# Substitutions in a minibinder against a UspA domain

The target, a UspA domain-containing protein from Liquorilactobacillus vini: MMKENQPPQLLVCLSNSASNRQTLRLAADLAAGRQAKLSGIYISQSSTLVNDPGLLANFRLAEDLGMKITILYGTDRVHLLSEYAKQKKITTLIYERGYLKG

The starting 88-residue minibinder: MTPKEAFEILLEKLREKTKNVEVEPPKIDEDGEIYAIKATDKKLVVIIIRQLEKGIQFVLIIEKDEPPPPLSSEVKFFDNIEEVLDFI

A model of the two together, with the target as the first chain:
């Protein structure tokens, strides 16, 4: 298997919950401590508008912390994350408890 | 400028560019009303307009033109309507 020869690539999963703010701040701290690149992802199970106030507040926090935010669309969250992480060579996936079950 | 005034300007501008414009009823949070315009033509997907404590915020969700599936979008933030008008 190929060894990683680039800085760690951290990916943070975004949600509309207030607890997501703590996850985002911890991810930023971890990225700084590891000198890692940090990006955010939101998986929408609908093509409808992403105008939930809690989600938008979390998007804003992520942007303020230096994350580029990507939105993926689909219903199989684990599959989408796995394929995206492989494509973007993500070394660490950061998410709050329960995220992958919901 | 208020979020409602910005919404009306952007809605008029988007309707000049495309017939596929959808509007959601405004949502209300502690900071006031949130307006959203969905344009289903080409790369622009959503414009969200809200009032924050430090000023008006525009959030644009832009469809990426990247094969293959799955479809993805990126998020851009602007602090004034002129930047949004120049972008769209």
């Amino acid at each position: 298997m190929m060894k990683e020869n680039q800085p760690p690539q951290l990916l943070v999963c975004l949600s509309n919950s207030a607890s997501n703010r703590q996850t985002l701040r911890l991810a930023a701290d971890l990225a700084a401590g590891r000198q890692a690149k940090l990006s955010g992802i939101y998986i929408s199970q609908s093509s409808t508008l992403v105008n939930d106030p809690g989600l938008l507040a979390n998007f804003r926090l992520a942007e303020d912390l230096g994350m580029k935010i990507t939105i993926l669309y689909g219903t199989d969250r684990v599959h989408l994350l796995s394929e995206y992480a492989k494509q973007k060579k993500i070394t660490t996936l950061i998410y709050e408890r329960g995220y992958l079950k919901g | 400028m208020t979020p409602k005034e910005a919404f009306e300007i952007l809605l008029e501008k988007l309707r000049e560019k495309t017939k596929n414009v959808e509007v959601e009823p405004p949502k209300i949070d502690e900071d006031g009303e949130i307006y959203a315009i969905k344009a289903t033509d080409k790369k622009l997907v959503v414009i969200i307009i809200r009032q924050l404590e430090k000023g008006i915020q525009f959030v644009l969700i832009i469809e990426k033109d990247e094969p293959p599936p799955p479809l993805s979008s990126e998020v851009k933030f602007f602090d004034n309507i002129e930047e949004v008008l120049d972008f769209i």

The target site comprised a loop from Thr48 to Asn51, a helical face running from Pro53 to Glu63, and a strand from Lys68 to Tyr73, with Leu80 nearby. The binder paired its sixth strand with that target strand. All structures and effects on binding described here were computed, and none was measured in a laboratory.

## L52N and V75M

Binder Leu52 grazed target Arg60, while Val75 sat against target Phe59, Ile69 and Ile71, sharing a backbone hydrogen bond with Ile69. The variant ranked far lower and could not be placed reliably on the target. Methionine may have been too long for a space suited to compact valine, though L52N could have contributed.

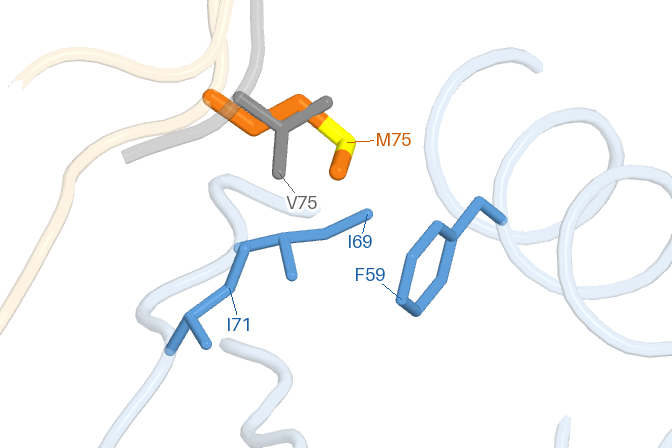
V75M beside target Phe59, Ile69 and Ile71, with the old side chain gray, the new one orange and target residues blue. Dashes in these pictures mark polar contacts in a single prediction; some don't hold up in repeat predictions, and the text doesn't count them.

## K54F and I61M

Binder Lys54 lay near the like charge of target Arg60, and Ile61 touched target Val50 and Ile71. The pair was predicted to be harmful. Phe54 found no lasting partner, and Met61 added target Phe59 to its contacts, while binder Lys38 lost target Leu49. Flexible methionine may have fitted less snugly than isoleucine.

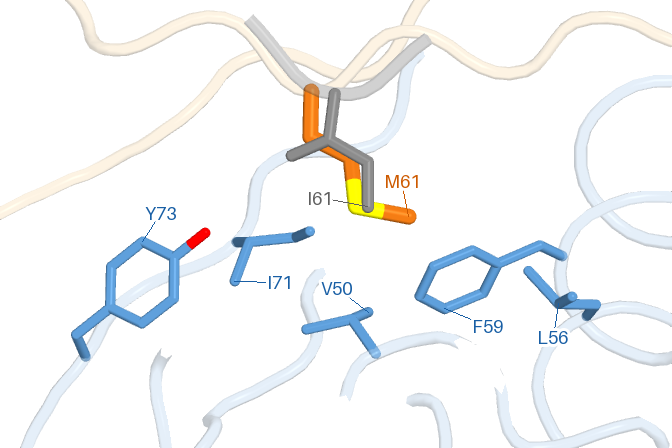
I61M with target Val50, Leu56, Phe59, Ile71 and Tyr73.

## E24G and E74I

Binder Glu24 rested against target Leu49, and Glu74 only skimmed target Ile69. These substitutions were predicted to be harmless but were not kept. Gly24 hardly reached Leu49, and Ile74 brushed target Ile69 and Thr70, suggesting that neither glutamate had contributed much.

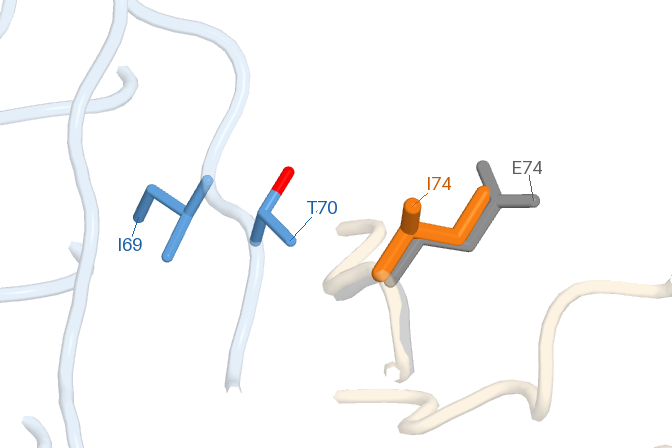
E74I beside target Ile69 and Thr70.

## K27Y and F77E

Binder Lys27 hydrogen-bonded to target Asn51, and Phe77 lay across target Phe59, Arg60 and Glu63. The variant ranked far lower, with no dependable binding mode. Glutamate probably removed hydrophobic cover from Phe59 while bringing negative charge near Glu63, although K27Y may also have mattered.

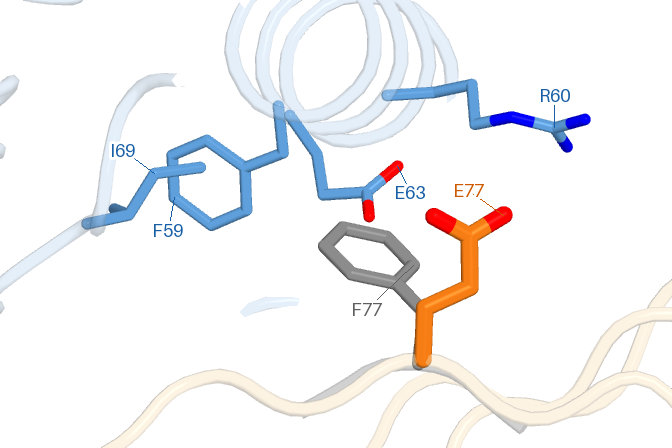
F77E laid onto the earlier design's pose, with target Phe59, Arg60, Glu63 and Ile69.

## E24K and A36W

Binder Glu24 contacted target Leu49, while Ala36 just reached target Leu49 and Asn51. The ranking was about level, so the starting design remained the running best. Lys24 grazed target Thr48, and Trp36 leaned on Asn51. That gain may have been offset as binder Lys27 lost its hydrogen bond to Asn51, and binder Ile48 and Lys38 lost contacts with the same loop.

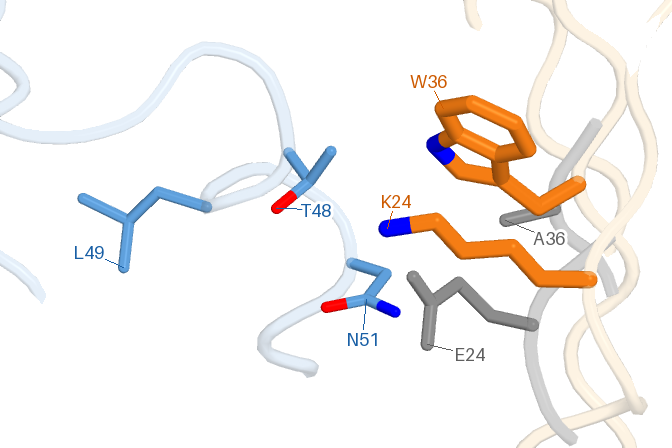
A36W and E24K with target Thr48, Leu49 and Asn51.

## V46K and I61R

Binder Val46 touched target Leu49, and Ile61 met target Val50 and Ile71. Together the substitutions were expected to hurt badly, and the complex became uncertain. Both put positive charges against hydrocarbon side chains, which probably could not repay the cost of shedding water.

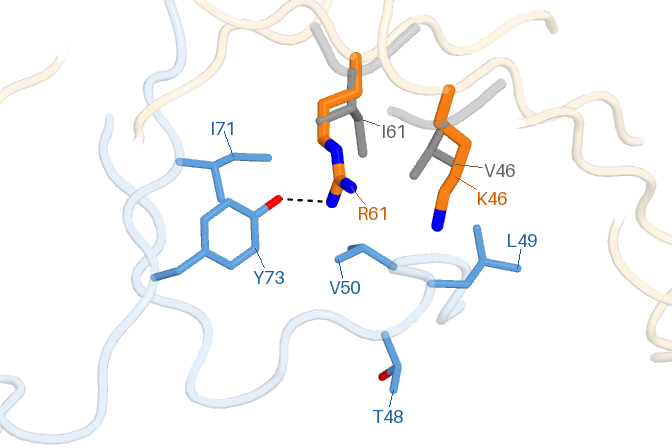
I61R and V46K with target Thr48, Leu49, Val50, Ile71 and Tyr73.

## V75T and F77H

Binder Val75 and Phe77 both covered target Phe59, with Val75 also against target Ile69 and Ile71. This variant ranked far lower and yielded no trustworthy arrangement. Threonine and histidine roughly preserved the old shapes, so added polarity on a hydrophobic patch was the likely problem.

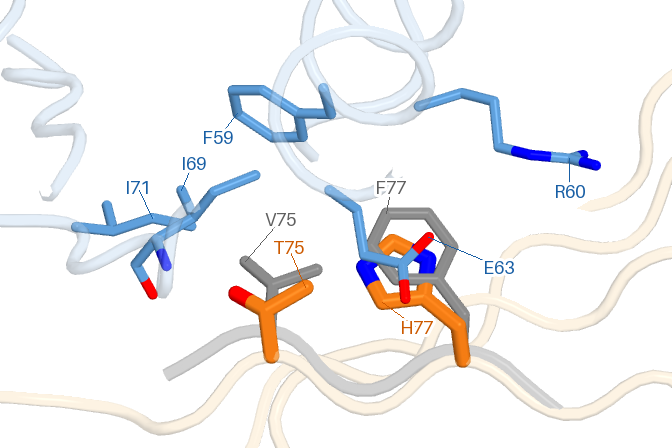
V75T and F77H laid onto the earlier design's pose, with target Phe59, Arg60, Glu63, Ile69 and Ile71.

## E24F and V45I

Binder Glu24 lay against target Leu49, whereas Val45 had no persistent contact. The pair was predicted to be helpful and became the running best. Phe24 kept the Leu49 contact, Ile45 stayed off the target, and binder Lys38 lost Leu49. An aromatic ring plausibly suited leucine better than a carboxylate did, though Ile45 might have helped within the binder.

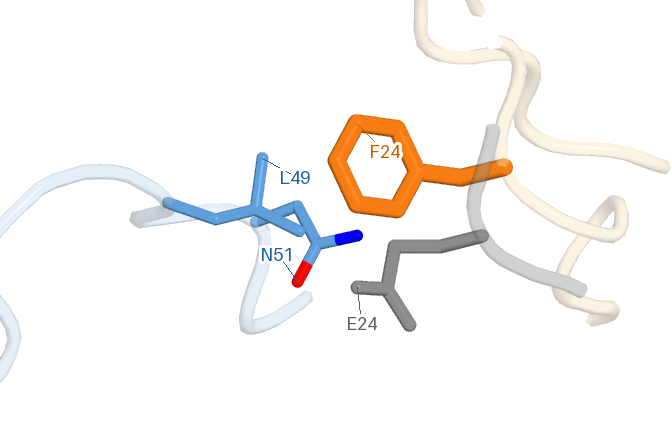
E24F beside target Leu49 and Asn51.

## D29E and S73G

Binder Asp29 touched target Pro53. Binder Ser73 shared a backbone hydrogen bond with target Ile71, and both hydrogen-bonded to and rested against target Tyr73. The variant ranked far lower. Glu29 only grazed Pro53, and Gly73 retained just the backbone bond. Losing the Tyr73 interactions and making the strand more flexible probably both hurt.

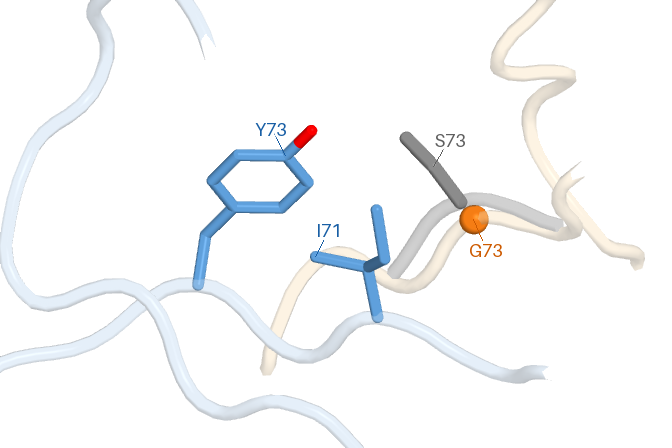
S73G beside target Ile71 and Tyr73.

## K64Y and F77A

Binder Lys64 brushed target Thr70, and Phe77 spanned target Phe59, Arg60 and Glu63. The substitutions were predicted to be very harmful, leaving no credible placement. Alanine was probably too small to cover Phe59, although the effect of K64Y was not separated.

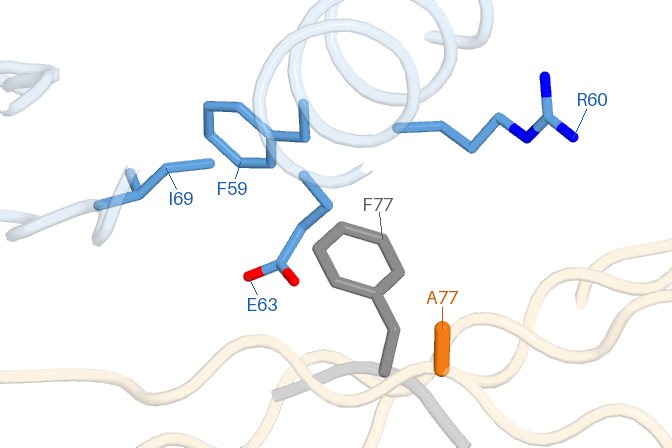
F77A with target Phe59, Arg60, Glu63 and Ile69.

## G32H and K42R

Neither binder Gly32 nor Lys42 held a stable contact with the target. This variant ranked far higher, and both substitutions were carried forward. His32 met target Pro53, taking over from binder Asp29, while Arg42 stayed clear. Binder Ile47 and Ile49 replaced Ile48 against target Leu56, and binder Gln57 reached target Arg60. A side chain at position 32 may have encouraged this broader refitting against the helix.

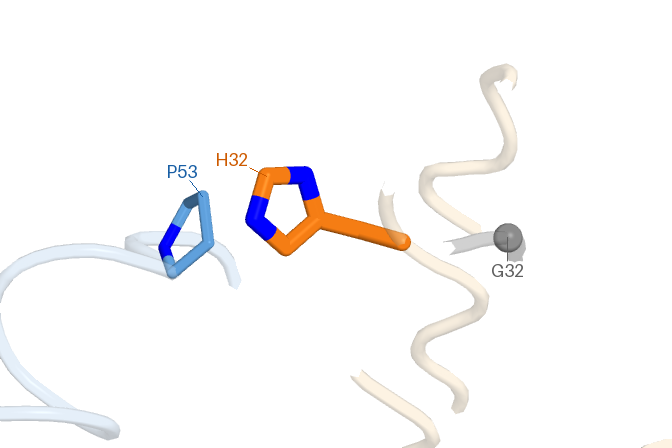
G32H beside target Pro53, with the old binder laid onto the new pose.

## I34T and S72Q

Binder Ile34 covered target Pro53 and Leu56, while Ser72 lightly touched the target strand from Thr70 to Tyr73. The pair was expected to hurt. The binder shifted, Gln72 reached target Leu72 and Tyr84, and Thr34 left the interface. Binder Ile47, Ile49 and Gln57 also lost their helix contacts, suggesting that smaller, polar threonine could not hold that hydrophobic cluster together.

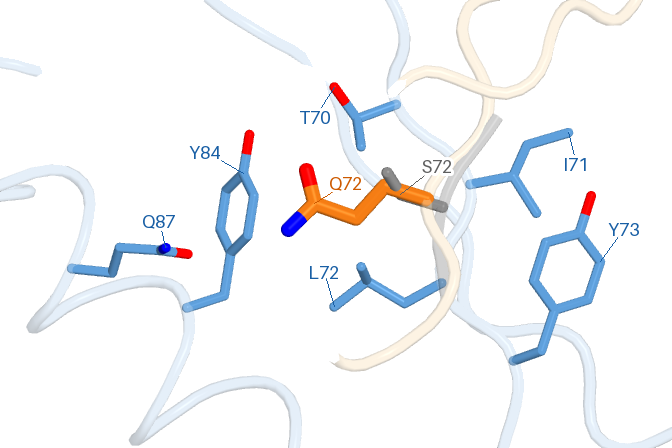
S72Q with target Thr70, Ile71, Leu72, Tyr73, Tyr84 and Gln87.

## I45Y and E74F

Binder Ile45 skimmed target Val50, as Glu74 did target Ile69. The variant ranked far lower. Neither ring gained a substantial contact, and binder Ile48 and Arg50 displaced Ile47 and Ile49 at target Leu56. Tyrosine may have disturbed the binder's own packing, but the contacts left the cause unclear.

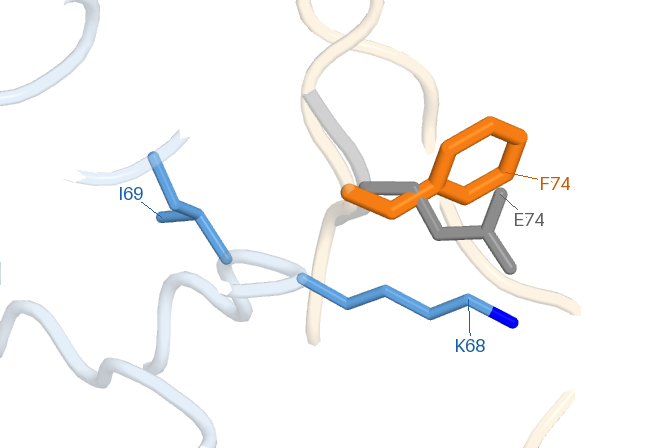
E74F beside target Lys68 and Ile69.

## H32N and F77I

Binder His32 touched target Pro53, and Phe77 contacted target Phe59, Arg60, Glu63 and Ile69. These substitutions were predicted to be helpful and gave a new running best. Asn32 kept Pro53, and Ile77 kept all but Ile69. Binder Lys27 settled against target Asn51, and binder Val59 against target Leu56. Position 77 apparently needed no ring, and the smaller side chains may have allowed a closer fit.

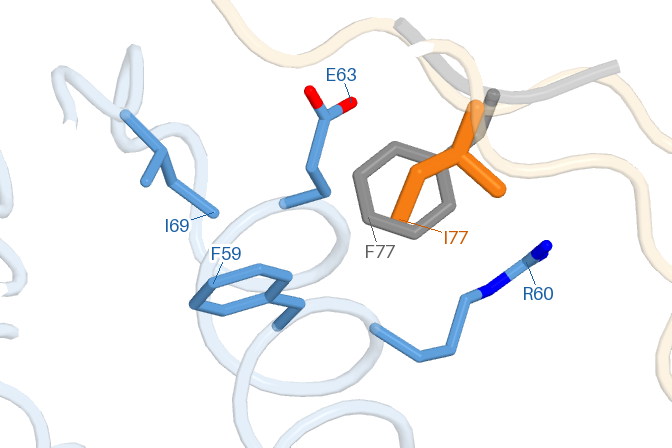
F77I with target Phe59, Arg60, Glu63 and Ile69.

## S73Q and I77V

Binder Ser73 lay against target Ile71 and Tyr73, hydrogen-bonding to both, while Ile77 reached target Phe59, Arg60 and Glu63. The variant ranked far lower. Gln73 kept the hydrogen bonds but lost the packing against Ile71, and Val77 retained only Glu63. Binder Ile47 and Ile49 left target Leu56. Longer glutamine may have altered how the binder sat.

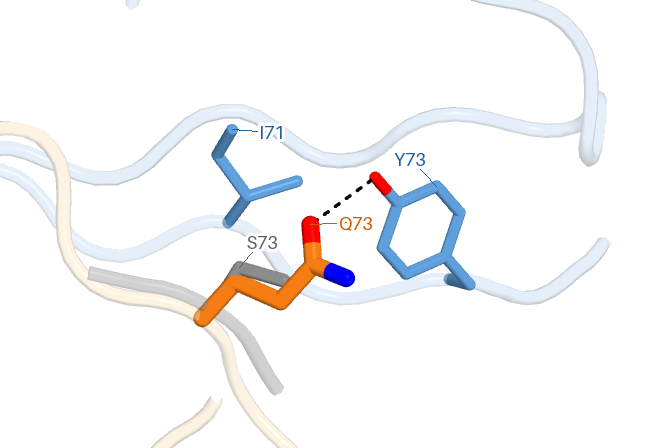
S73Q beside target Ile71 and Tyr73.

## P69L and S73Q

Binder Pro69 had no regular target partner, and Ser73 touched target Ile71 and Tyr73. The pair was expected to hurt greatly. Leu69 reached target Glu83, Tyr84 and Gln87, but Gln73 again lost the packing against Ile71, and binder Ile34 lost target Leu56. A second large drop with S73Q cast suspicion on glutamine, although removing proline could also have loosened the binder's loop.

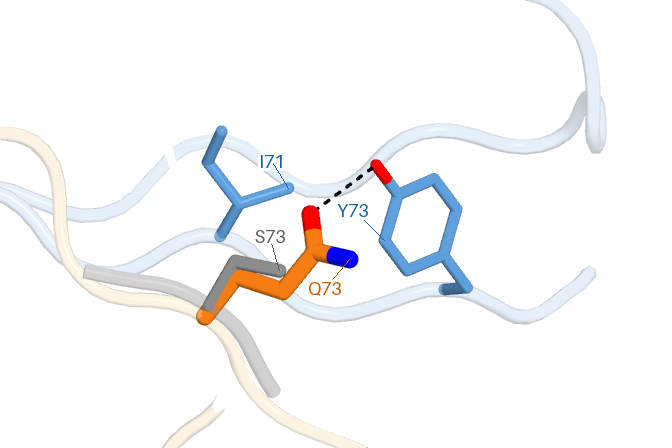
S73Q with target Ile71 and Tyr73.

## A36T and I77V

Binder Ala36 sat against target Val50, and Ile77 against target Phe59, Arg60 and Glu63. The substitutions were predicted to be harmless and were not adopted. Thr36 hydrogen-bonded to target Asn51, as did binder Lys27, while Val77 again kept only Glu63. Either valine was tolerable or the new bonds compensated, which pointed further toward S73Q in the earlier pairing.

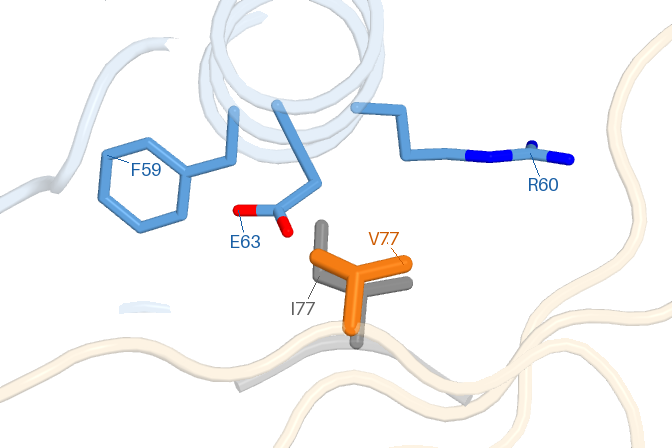
I77V with target Phe59, Arg60 and Glu63.

## The best design

The best design carried E24F, G32N, K42R, V45I and F77I. It ranked far higher than the start, and its interface was predicted with confidence.

Its sequence: MTPKEAFEILLEKLREKTKNVEVFPPKIDEDNEIYAIKATDRKLIVIIIRQLEKGIQFVLIIEKDEPPPPLSSEVKIFDNIEEVLDFI

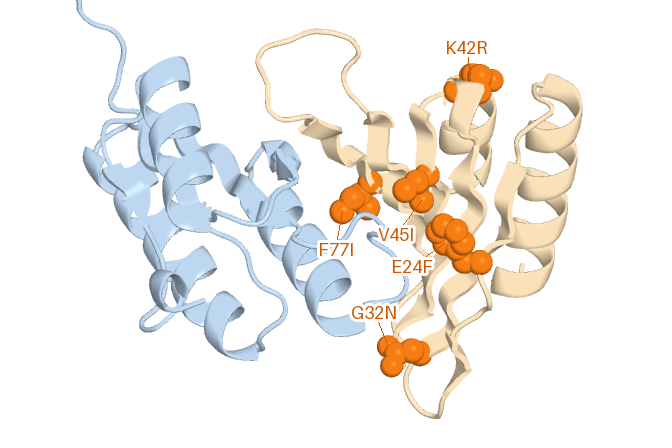
The final complex, with the target pale blue, the binder pale orange and side chains that differ from the start as orange spheres.

## What the target wants

Because substitutions came in pairs, these preferences were inferences. The predictions favored backbone pairing of binder Leu71, Ser73 and Val75 with target Tyr73, Ile71 and Ile69, respectively. Small, hydrogen-bonding serine suited position 73. Branched hydrophobic residues suited the adjoining patch: binder Ile61 against target Leu49 and Ile71, and Val75 and Ile77 over target Phe59.

On the helix, the favored arrangement gathered binder Ile34, Ile47, Ile49 and Val59 around target Leu56, with asparagine or histidine at position 32 against target Pro53. Binder Phe24 covered target Thr48 and Val50. Polar partners completed the interface: binder Lys27 hydrogen-bonded to the backbone of target Asn51, while target Arg60 made a hydrogen bond with binder Gln57 and a salt bridge with binder Asp79.

The predictions argued against charged or polar residues at binder positions 34, 46, 61, 75 and 77, methionine at 61 or 75, alanine at 77, and glycine or glutamine at 73. New contacts toward target Tyr84 brought no net predicted gain in variants that weakened the cover over target Leu56.